Computed mutational analysis of an antibody Fv against a pyridoxamine 5'-phosphate oxidase family protein

The target was a pyridoxamine 5'-phosphate oxidase family protein from Aeriscardovia sp., numbered, like each antibody chain, sequentially as shown.

Target sequence: MKLTEEMKDFVNHNLCYVATESDEGKLDLGPKMSMQVLDDSHLMYYERTAGQTYRNLEANGKICIASANLQEKKGFRFYGKVVLHRDGKIFEDACKYAETHSLKKPTVVPVIEVTEIQYLDPARAGKNYEG

Starting antibody Fv, the first baseline: VH: QVQLQETGGGLVQPGGSMKISCVTSGFFLFFGTISWVRQSPGKGLEWVAEINIMFDETTTYYAPSVKGRFTVSRDDSQNMVYLQMNNLRAEDTGIYYCAQSTFFRYDFLYWGQGTTVTVSS VL: DIVLTQTPLTLPVSPGQRATISCRASQSIPETGLHGINWYQQKPGQPPKLLVHAGKFLYSGVPARFSGSGSGTDFTLTIHPVEPEDFATYYCQQKDEPPLTFGGGTKLEIK

Folding the sequences together gives this model.
């Protein structure tokens, strides 16, 4: 699913939270400050902690990404298919970023092919973007 | 809605000191990145310094050209970010902008109008 | 430090024509949201305005006649067709490695 220019600006310039679920149904929700647009249909972030979010993604790949901006009264929720990158250019670029910024090296780079987008704006809350 | 305004520029002699300010409007002062970017005819746009604000935590970074001479600080009670400039040199002359981005992203979305600093005898 | 070299320094062009501005980096730069080349427009007496982020993504509200492209060390901003309001100075900026650096600027002038 192609992201609009508005969605790409929003993801690249606002804090995103990632929700995942264990196979046993326990929810996990946390901010991923490195969430970013990879291309017109993919998001990615740098998983440095390798905590519950990572374990949930590895087990079942279920993900929901949400971001809202109170001042702009805008928000989006993204769903998608996750591929976990542990090598290759995407992973190498993430490792270089960590090195040059004195951050912990990522364990993995989750890449999300976006498949469903919902608005979180007050006027459009819960509506699907139809593509 | 997001507004940035620089104040405090002017004329200063080489070796002198000056403090310039960036007044912010909105919630950005407690979460985000404020950078100082200067502009001169000889060097164009130059990133100078930044302050990264994560609630009660801050970190600062400086360009090599100013490290040890410039200090960035904040005053949340007045929604202000400051740039203290010491041991000023002629090459520090320029228009100083404060600019806002998020989370070390360095996409400067909001800029003030700039304040001019002139270092001259 | 990553040095960005913009060419040309001055680009005379008539409205309706295509303008191509080049930015060459001293080392390879990835093209993702935390990396890449940004492009800014600046008119006299105004601060810079973001046009393109991460090499190729248009900032919201930027006209579709602007496009960013390139990879590795060679990046371009293209304006097609040039409109009268596009006469300004354009800067590239890298965000891949500290310290952040800008190109020297390209002044787009009416021919």
């Amino acid at each position: 699913m192609k992201l609009t220019e508005e969605m790409k600006d929003f993801v690249n310039h606002n804090l995103c939270y990632v929700a995942t679920e264990s196979d046993e149904g326990k929810l996990d929700l946390g901010p991923k400050m490195s969430m970013q647009v990879l291309d017109d249909s993919h998001l990615m972030y740098y998983e440095r902690t390798a905590g519950q979010t990572y374990r949930n993604l590895e087990a079942n790949g279920k993900i929901c990404i949400a971001s809202a901006n109170l001042q702009e009264k805008k928000g989006f929720r993204f769903y998608g298919k996750v591929v976990l990158h542990r090598d290759g250019k995407i992973f190498e670029d993430a490792c270089k970023y960590a090195e040059t910024h004195s951050l912990k090296k990522p364990t993995v780079v989750p890449v999300i092919e976006v498949t469903e987008i919902q608005y979180l704006d007050p006027a459009r809350a819960g509506k699907n973007y139809e593509g | 809605q997001v507004q940035l305004q620089e104040t405090g520029g002017g004329l200063v002699q080489p070796g002198g000191s000056m403090k310039i300010s960036c007044v912010t409007s909105g919630f950005f002062l407690f979460f985000g990145t404020i950078s100082w970017v200067r502009q001169s005819p000889g060097k164009g746009l130059e990133w100078v310094a930044e302050i990264n604000i994560m609630f009660d935590e801050t970190t600062t970074y400086y360009a090599p050209s100013v490290k040890g001479r410039f200090t960035v600080s904040r005053d949340d009670s007045q929604n202000m970010v400051y740039l203290q400039m010491n041991n000023l040199r002629a090459e520090d002359t320029g228009i100083y902008y404060c600019a806002q981005s998020t989370f070390f992203r360095y996409d400067f979305l909001y800029w003030g109008q700039g304040t001019t600093v002139t270092v001259s005898s | 430090d990553i040095v960005l070299t913009q060419t040309p320094l001055t680009l005379p062009v008539s409205p309706g024509q295509r303008a191509t501005i080049s930015c060459r980096a001293s080392q390879s730069i990835p093209e993702t949201g935390l990396h890449g080349i940004n492009w800014y427009q600046q008119k006299p007496g105004q601060p810079p305005k973001l046009l393109v982020h991460a090499g190729k993504f248009l900032y919201s509200g930027v006209p579709a006649r602007f496009s960013g492209s390139g990879s590795g060390t060679d990046f371009t901003l293209t304006i097609h067709p040039v409109e009268p309001e596009d006469f300004a100075t354009y800067y590239c900026q890298q965000k891949d490695e500290p310290p952040l650096t800008f190109g020297g600027g390209t002044k787009l002038e009416i021919k």

All structures and binding outcomes described here were computed by a model; none was measured.

From what the model says, the mutant carrying heavy-chain F31W/R105T and light-chain G33D/L34I likely diminished binding by a large margin, and the baseline was retained. In the baseline, heavy-chain Phe31 lay against target Leu15, while Arg105 contacted Asn12 and hydrogen-bonded to the backbone of Met33 and Met35. Light-chain Gly33 and Leu34 both formed backbone hydrogen bonds to Gln36, Gly33 also pairing with Val37 and Leu34 resting against Ser34, Gln36, Tyr46 and Tyr97. The mutant gave no reliable bound model, so its new contacts could not be read. Thr105, shorter and uncharged, may have been a poor substitute for Arg, but the four mutations were not separated.

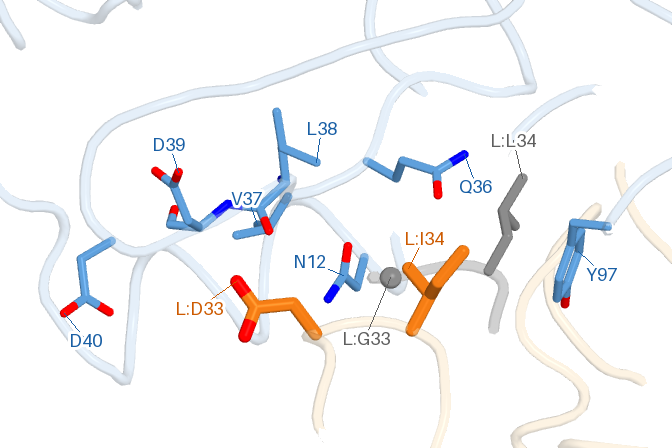
Close-up of light-chain L34I and G33D, with the old side chains in gray, the new ones in orange and target residues including Gln36, Val37 and Tyr97 in blue. Each close-up shows one of several predicted models, with close polar atoms joined by dashes; the description keeps to bonds found in a majority of the models.

The mutant combining heavy-chain R105K with light-chain P30G/F57I was evaluated next. It was predicted to bind more strongly than the baseline, and it became the new baseline. In CDR-H3, Lys105 kept its contact with target Asn12 and hydrogen-bonded to the backbone of Asn12 and Met35. In the light chain, Gly30 lost the contact Pro30 had made with Asp93, and Ile57 stayed against Lys8 and Val37 while exchanging Asp39 for Asp9. Heavy-chain Phe104 gained a backbone hydrogen bond to Tyr97 and a contact with Leu103, whereas the hydrogen bonds of heavy-chain Thr102 to His13 and light-chain His35 to Tyr46 disappeared. Lys probably served at position 105 because, like Arg, it is long and positively charged; the gain itself cannot be assigned to one mutation.

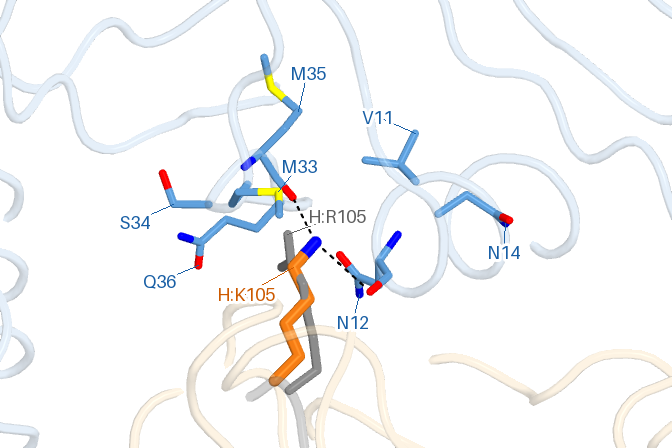
Close-up of heavy-chain R105K, with target residues including Asn12, Met33 and Met35.

If heavy-chain L109G and light-chain H53Q/D96G were tested together, the mutant should come out far behind the baseline, which was kept. Heavy-chain Leu109 had rested on target His13. Light-chain His53, a framework residue, had hydrogen-bonded to Asp9 and touched Asn12 and His13, while Asp96 in CDR-L3 had only grazed Tyr97, Thr100 and His101. No trustworthy bound model was obtained for the mutant. Gly109 has no side chain with which to cover His13, which may have contributed, but the three mutations remained confounded.

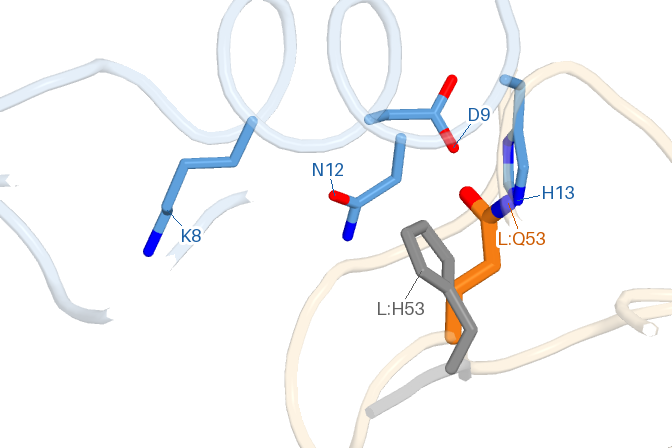
Close-up of light-chain H53Q, the mutant laid onto the earlier design's pose, with target residues Lys8, Asp9, Asn12 and His13.

The way I see it, light-chain L58T was a non-event for predicted binding, and it was not carried forward. Position 58, in CDR-L2, formed a backbone hydrogen bond to target Glu5 with either residue. Heavy-chain Tyr106 also gained a contact with His101. Because the bond to Glu5 came from the antibody backbone, the identity of the side chain probably mattered little.

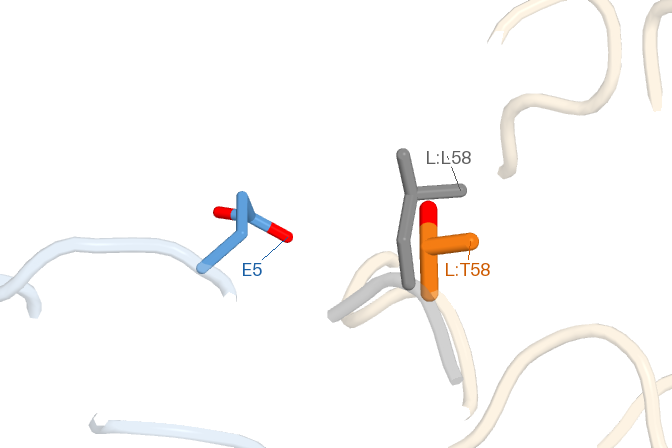
Close-up of light-chain L58T beside target Glu5.

From what the model says, light-chain H53N likely diminished binding, and the baseline stood. His53 had hydrogen-bonded to target Asp9 and lain against Asn12 and His13. Asn53 hydrogen-bonded to Asn12 instead and still touched His13, but it no longer engaged Asp9. As this was a single mutation, the predicted loss belongs to it; the smaller Asn side chain probably gave up a useful polar contact with the acidic Asp9.

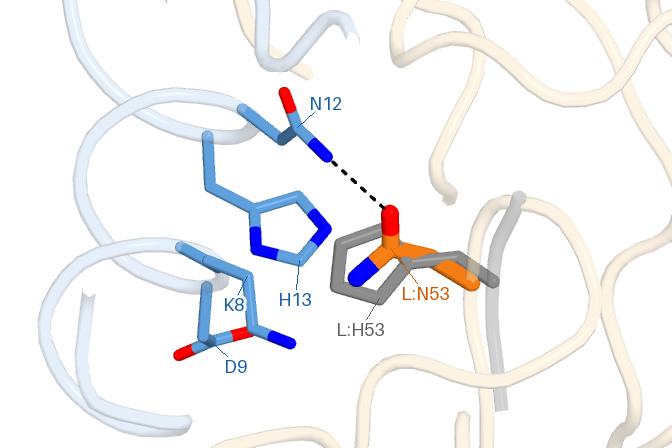
Close-up of light-chain H53N, with target residues Lys8, Asp9, Asn12 and His13.

Heavy-chain D107E/L109T was evaluated together with light-chain T32I. This mutant was predicted to bind about as strongly as the baseline, which was left unchanged. Asp107 had hydrogen-bonded to target His13, whereas Glu107 made only marginal contact with Asn12 and His13; Thr109 still covered His13. In CDR-L1, Thr32 had hydrogen-bonded to Gln36 and touched Leu38 and Met44, while Ile32 turned to Lys89 and Asp93. Light-chain Gly33 lost its backbone pairing with Val37, and Leu34 its contact with Tyr46. Heavy-chain Gln1 and Val2 gained contacts with Gln71, and Tyr106 gained one with His101. These gains may have offset the losses.

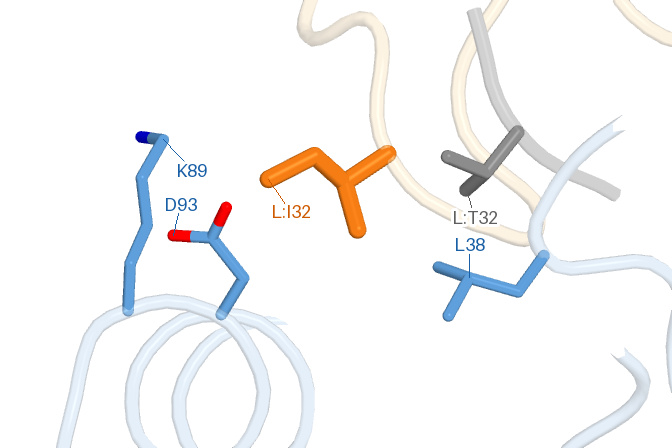
Close-up of light-chain T32I, the old binder laid onto the new pose, with target residues Leu38, Lys89 and Asp93.

If heavy-chain M54S/K105R and light-chain I57N were tested together, the mutant should come out far behind the baseline, which was retained. Ser54, in CDR-H2, still touched target Met33. Arg105 preserved the hydrogen bonds to the backbone of Asn12 and Met35, added one to Met33 and also contacted Gln36. The visible losses lay in CDR-L2: Ile57 had covered Lys8, Asp9 and Val37, but Asn57 only skimmed Glu5 and Lys8, and the neighboring Leu58 lost its backbone hydrogen bond to Glu5. Polar Asn was probably a poor match for Val37, although no mutation was isolated.

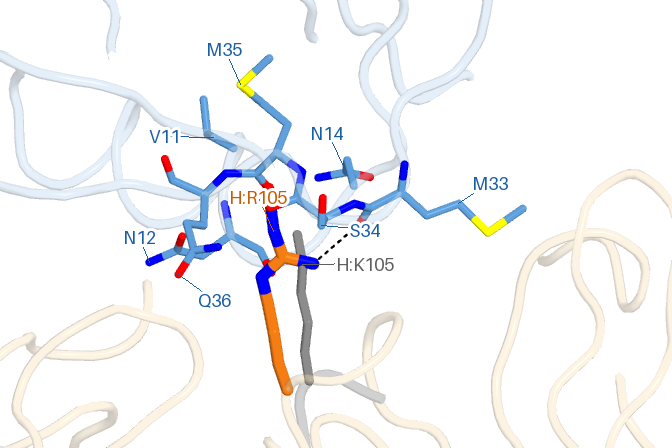
Close-up of heavy-chain K105R, with target residues including Asn12, Met33, Met35 and Gln36.

The way I see it, heavy-chain L109D was a large predicted loss for binding, and it was not adopted. Leu109, in CDR-H3, had rested on target His13; with Asp109 the model produced no dependable complex, so no replacement contacts could be described. The mutation stood alone and therefore carries the predicted loss. Exchanging a nonpolar side chain for a charged one may have been the cause, though the contacts cannot confirm it.

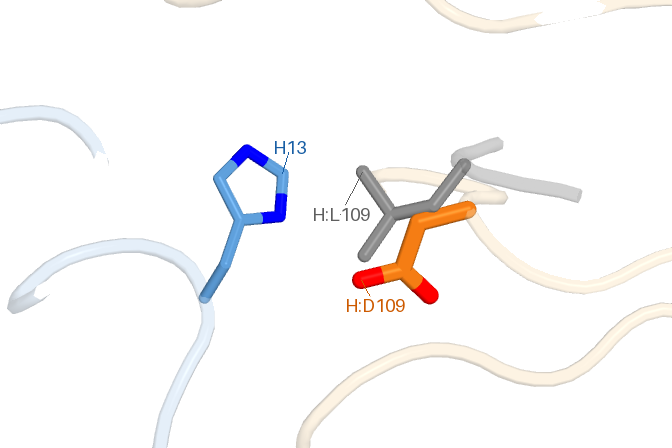
Close-up of heavy-chain L109D beside target His13.

From what the model says, light-chain H35S likely enhanced binding, and the mutant became the new baseline. His35, in CDR-L1, had lain against target Tyr97, whereas Ser35 made no lasting contact with the target. Elsewhere, heavy-chain Tyr61 reached Ser102 and Tyr106 reached His101. The predicted gain belongs to this single mutation, and the new heavy-chain contacts may account for it. The smaller Ser evidently did not need to touch the target itself.

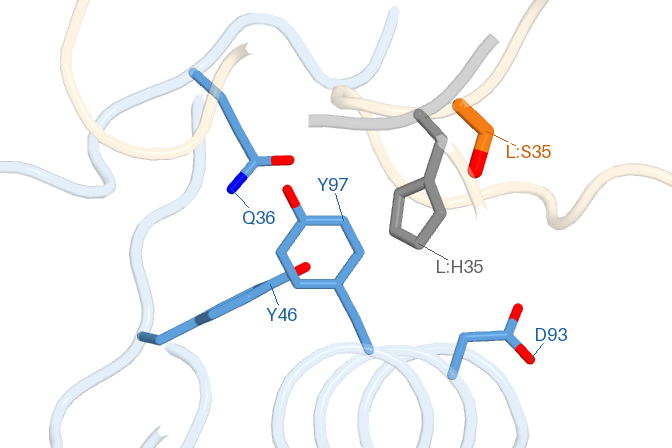
Close-up of light-chain H35S, with target residues Gln36, Tyr46, Asp93 and Tyr97.

Heavy-chain F28T/T102L and light-chain E31T/P98L were evaluated in one mutant. It was predicted to bind about as strongly as the baseline, which did not change. Position 28 had no steady target contact before or after. Thr102 had hydrogen-bonded to the backbone of target Asn12 and touched His13; Leu102 gave up that bond but covered His13 and Asn14. Light-chain Thr31 retained only a faint contact with Leu38, losing those of Glu31 with Lys89 and Asp93. Leu98 kept the contact of Pro98 with His101 but not with Thr100, and light-chain Thr32 gained Leu38. At position 102, added nonpolar contact may have compensated for the lost hydrogen bond.

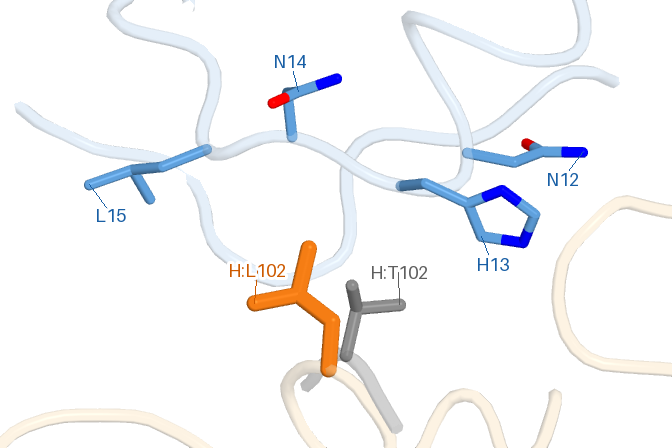
Close-up of heavy-chain T102L, with target residues Asn12, His13, Asn14 and Leu15.

If heavy-chain T102L and light-chain K56S/Y59R/P98L were tested together, the mutant should come out ahead of the baseline; it was carried forward as the new one. Leu102 again exchanged the hydrogen bond to Asn12 for contacts with target His13 and Asn14. Ser56 kept only a slight contact with Glu5, losing that of Lys56 with Asp40. In CDR-L2, Tyr59 had touched His13, whereas Arg59 formed a salt bridge with Asp9 and a hydrogen bond to His13. Leu98 touched His101 and paired through its backbone with Thr100. The attraction between Arg59 and Asp9 is a plausible source of the gain, but the mutations were not tested separately.

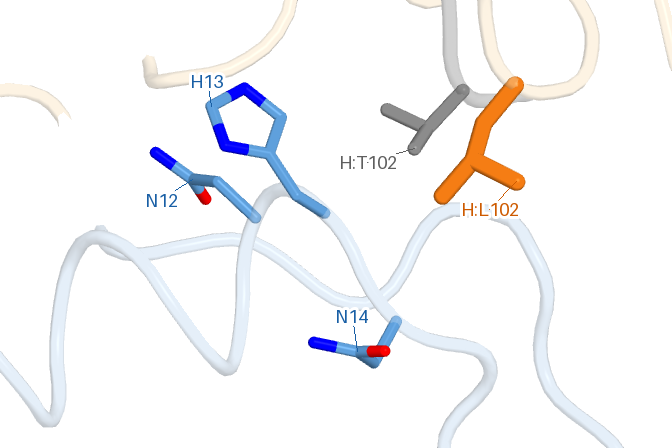
Close-up of heavy-chain T102L in the second combination containing it, with target residues Asn12, His13 and Asn14.

The way I see it, heavy-chain F104V/L109N with light-chain L34W/R59K was a predicted loss for binding, and the baseline was kept. Val104 preserved the backbone hydrogen bond to target Tyr97 and the contact with Leu103, and Asn109 still touched His13. Trp34 kept its predecessor's contacts, adding Ser34 and a further hydrogen bond to Gln36. Lys59 maintained the salt bridge with Asp9 but lost the hydrogen bond to His13. Heavy-chain Met54 and light-chain Thr32 even gained contacts, with Leu103 and Leu38 respectively. The contacts therefore do not clearly explain the result.

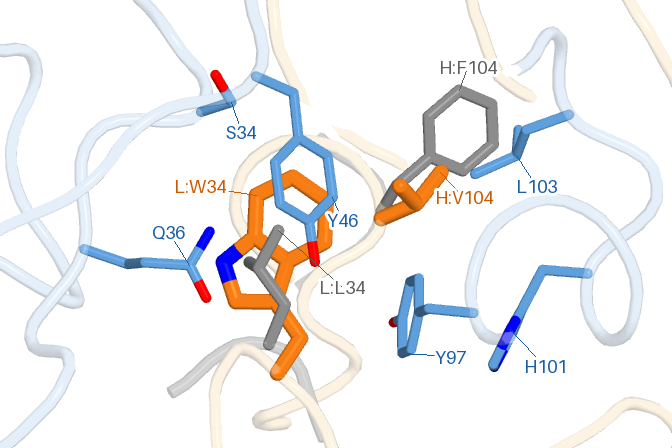
Close-up of light-chain L34W and heavy-chain F104V, with target residues including Gln36, Tyr46, Tyr97 and Leu103.

From what the model says, heavy-chain L102H/F103V/D107T with light-chain E97T likely diminished binding by a large margin, and the mutant was set aside. His102 kept its contacts with target His13 and Asn14 and added Leu15. Val103, however, lost those of Phe103 with Met33 and Leu103, and Thr107 touched His13 without the hydrogen bond made by Asp107. Thr97 still met Thr100. Heavy-chain Lys105 gained a hydrogen bond to the backbone of Val11, while light-chain Arg59 lost its bond to His13 and Leu98 its backbone pairing with Thr100. The smaller, nonaromatic Val103 probably covered Met33 poorly, but its share of the loss is unknown.

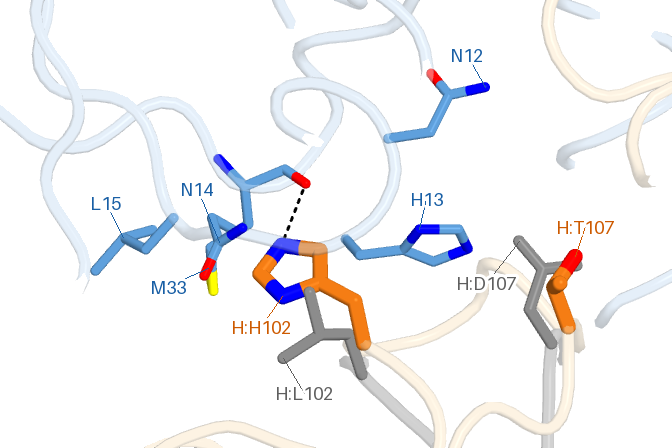
Close-up of heavy-chain L102H and D107T, with target residues including His13, Asn14 and Met33.

Heavy-chain Y106H was evaluated alone. It was predicted to bind about as strongly as the baseline and was not carried forward. Tyr106 had lain against target His101, which His106 only grazed. Heavy-chain Phe55 gained a contact with Met33, and Tyr61 a hydrogen bond to the backbone of His101. These additions may have balanced the weaker contact at position 106.

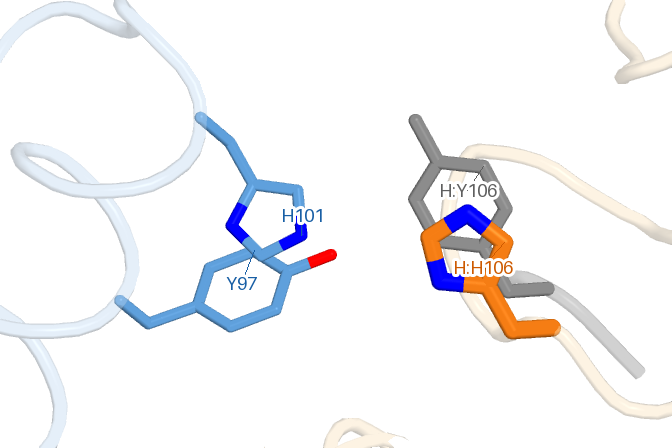
Close-up of heavy-chain Y106H, with target residues Tyr97 and His101.

If heavy-chain N52G and light-chain E97Q were tested together, the mutant should come out ahead of the baseline, and it replaced it. Position 52, in CDR-H2, had no steady target contact with either residue. In CDR-L3, Glu97 had rested on target Thr100, while Gln97 touched Thr100 and His101 only lightly. Heavy-chain Phe30 and Phe55 gained contacts with Met33, and Phe103 with His13; Leu102 lost His13 and Asn14, and light-chain Leu98 its backbone pairing with Thr100. The additional aromatic cover over Met33 may explain the gain, but neither mutation can be credited alone.

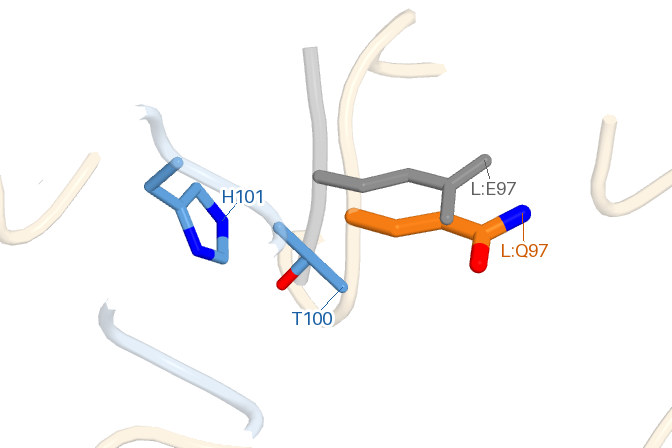
Close-up of light-chain E97Q, with target residues Thr100 and His101.

The way I see it, heavy-chain K105L with light-chain L98H was a predicted loss for binding, and the baseline was retained. Leu105 still touched target Asn12 but lost both hydrogen bonds that Lys105 had made to the backbone of Asn12 and Met35. His98 gained a hydrogen bond and closer contact with His101, as well as backbone pairing with Thr100. Light-chain Thr32 lost its hydrogen bond to Asp93, and heavy-chain Phe30 its contact with Met33. Nonpolar Leu105 cannot replace the hydrogen bonds of Lys, which probably contributed to the loss.

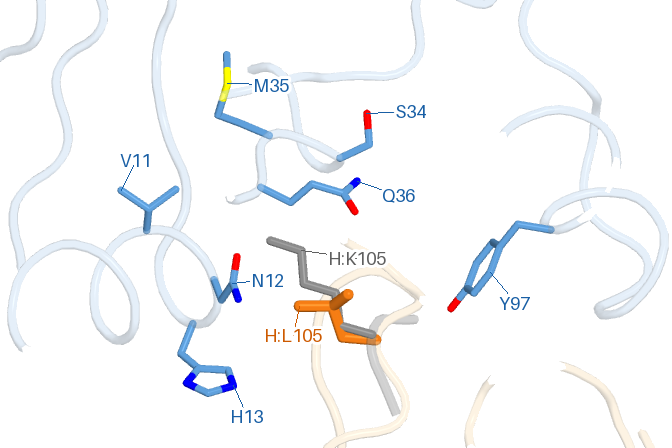
Close-up of heavy-chain K105L, with target residues including Asn12, Met35 and Gln36.

The best design overall was thus the mutant that introduced heavy-chain N52G and light-chain E97Q, together with all the mutations carried forward before it. It was predicted to bind far better than the starting Fv.

Final antibody Fv: VH: QVQLQETGGGLVQPGGSMKISCVTSGFFLFFGTISWVRQSPGKGLEWVAEIGIMFDETTTYYAPSVKGRFTVSRDDSQNMVYLQMNNLRAEDTGIYYCAQSLFFKYDFLYWGQGTTVTVSS VL: DIVLTQTPLTLPVSPGQRATISCRASQSIGETGLSGINWYQQKPGQPPKLLVHAGSILRSGVPARFSGSGSGTDFTLTIHPVEPEDFATYYCQQKDQLPLTFGGGTKLEIK

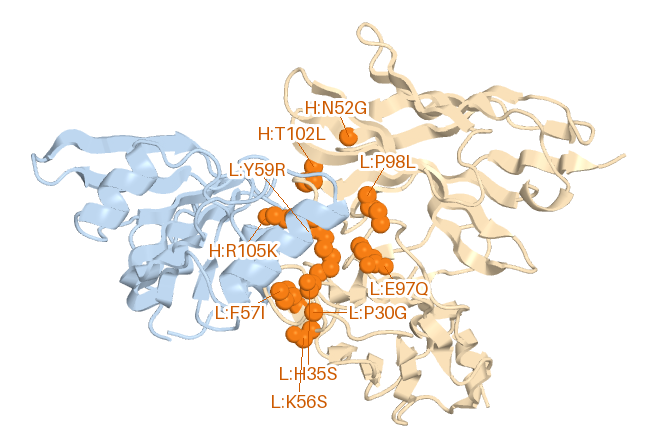
The whole final complex, with the target in pale blue, the binder in pale orange and the side chains that differ from the start shown as orange spheres.

Taken together, the predictions favor a binder that meets the target's His13 and Met33 with nonpolar and aromatic heavy-chain side chains. Leu is the safest choice at position 109: Asp alone was heavily penalized, although Thr was tolerated in one combination. Phe103 is worth keeping, since Val appeared only in a much weaker mutant, and Asp107 offers a hydrogen bond to His13. Position 105 favors a long, positively charged side chain able to reach the target backbone at Asn12 and Met35. Lys has the better support, while Thr and Leu occurred only in losing combinations.

On the light chain, His53 should be retained for Asp9, as Asn alone was predicted to weaken binding. Arg59 suits the same acidic residue, and Ile57 suits the surface around Lys8 and Val37, where polar Asn is best avoided; both lessons rest on combined mutations. Ser is favored at position 35, while position 58 accepts Leu or Thr because its backbone makes the contact with Glu5.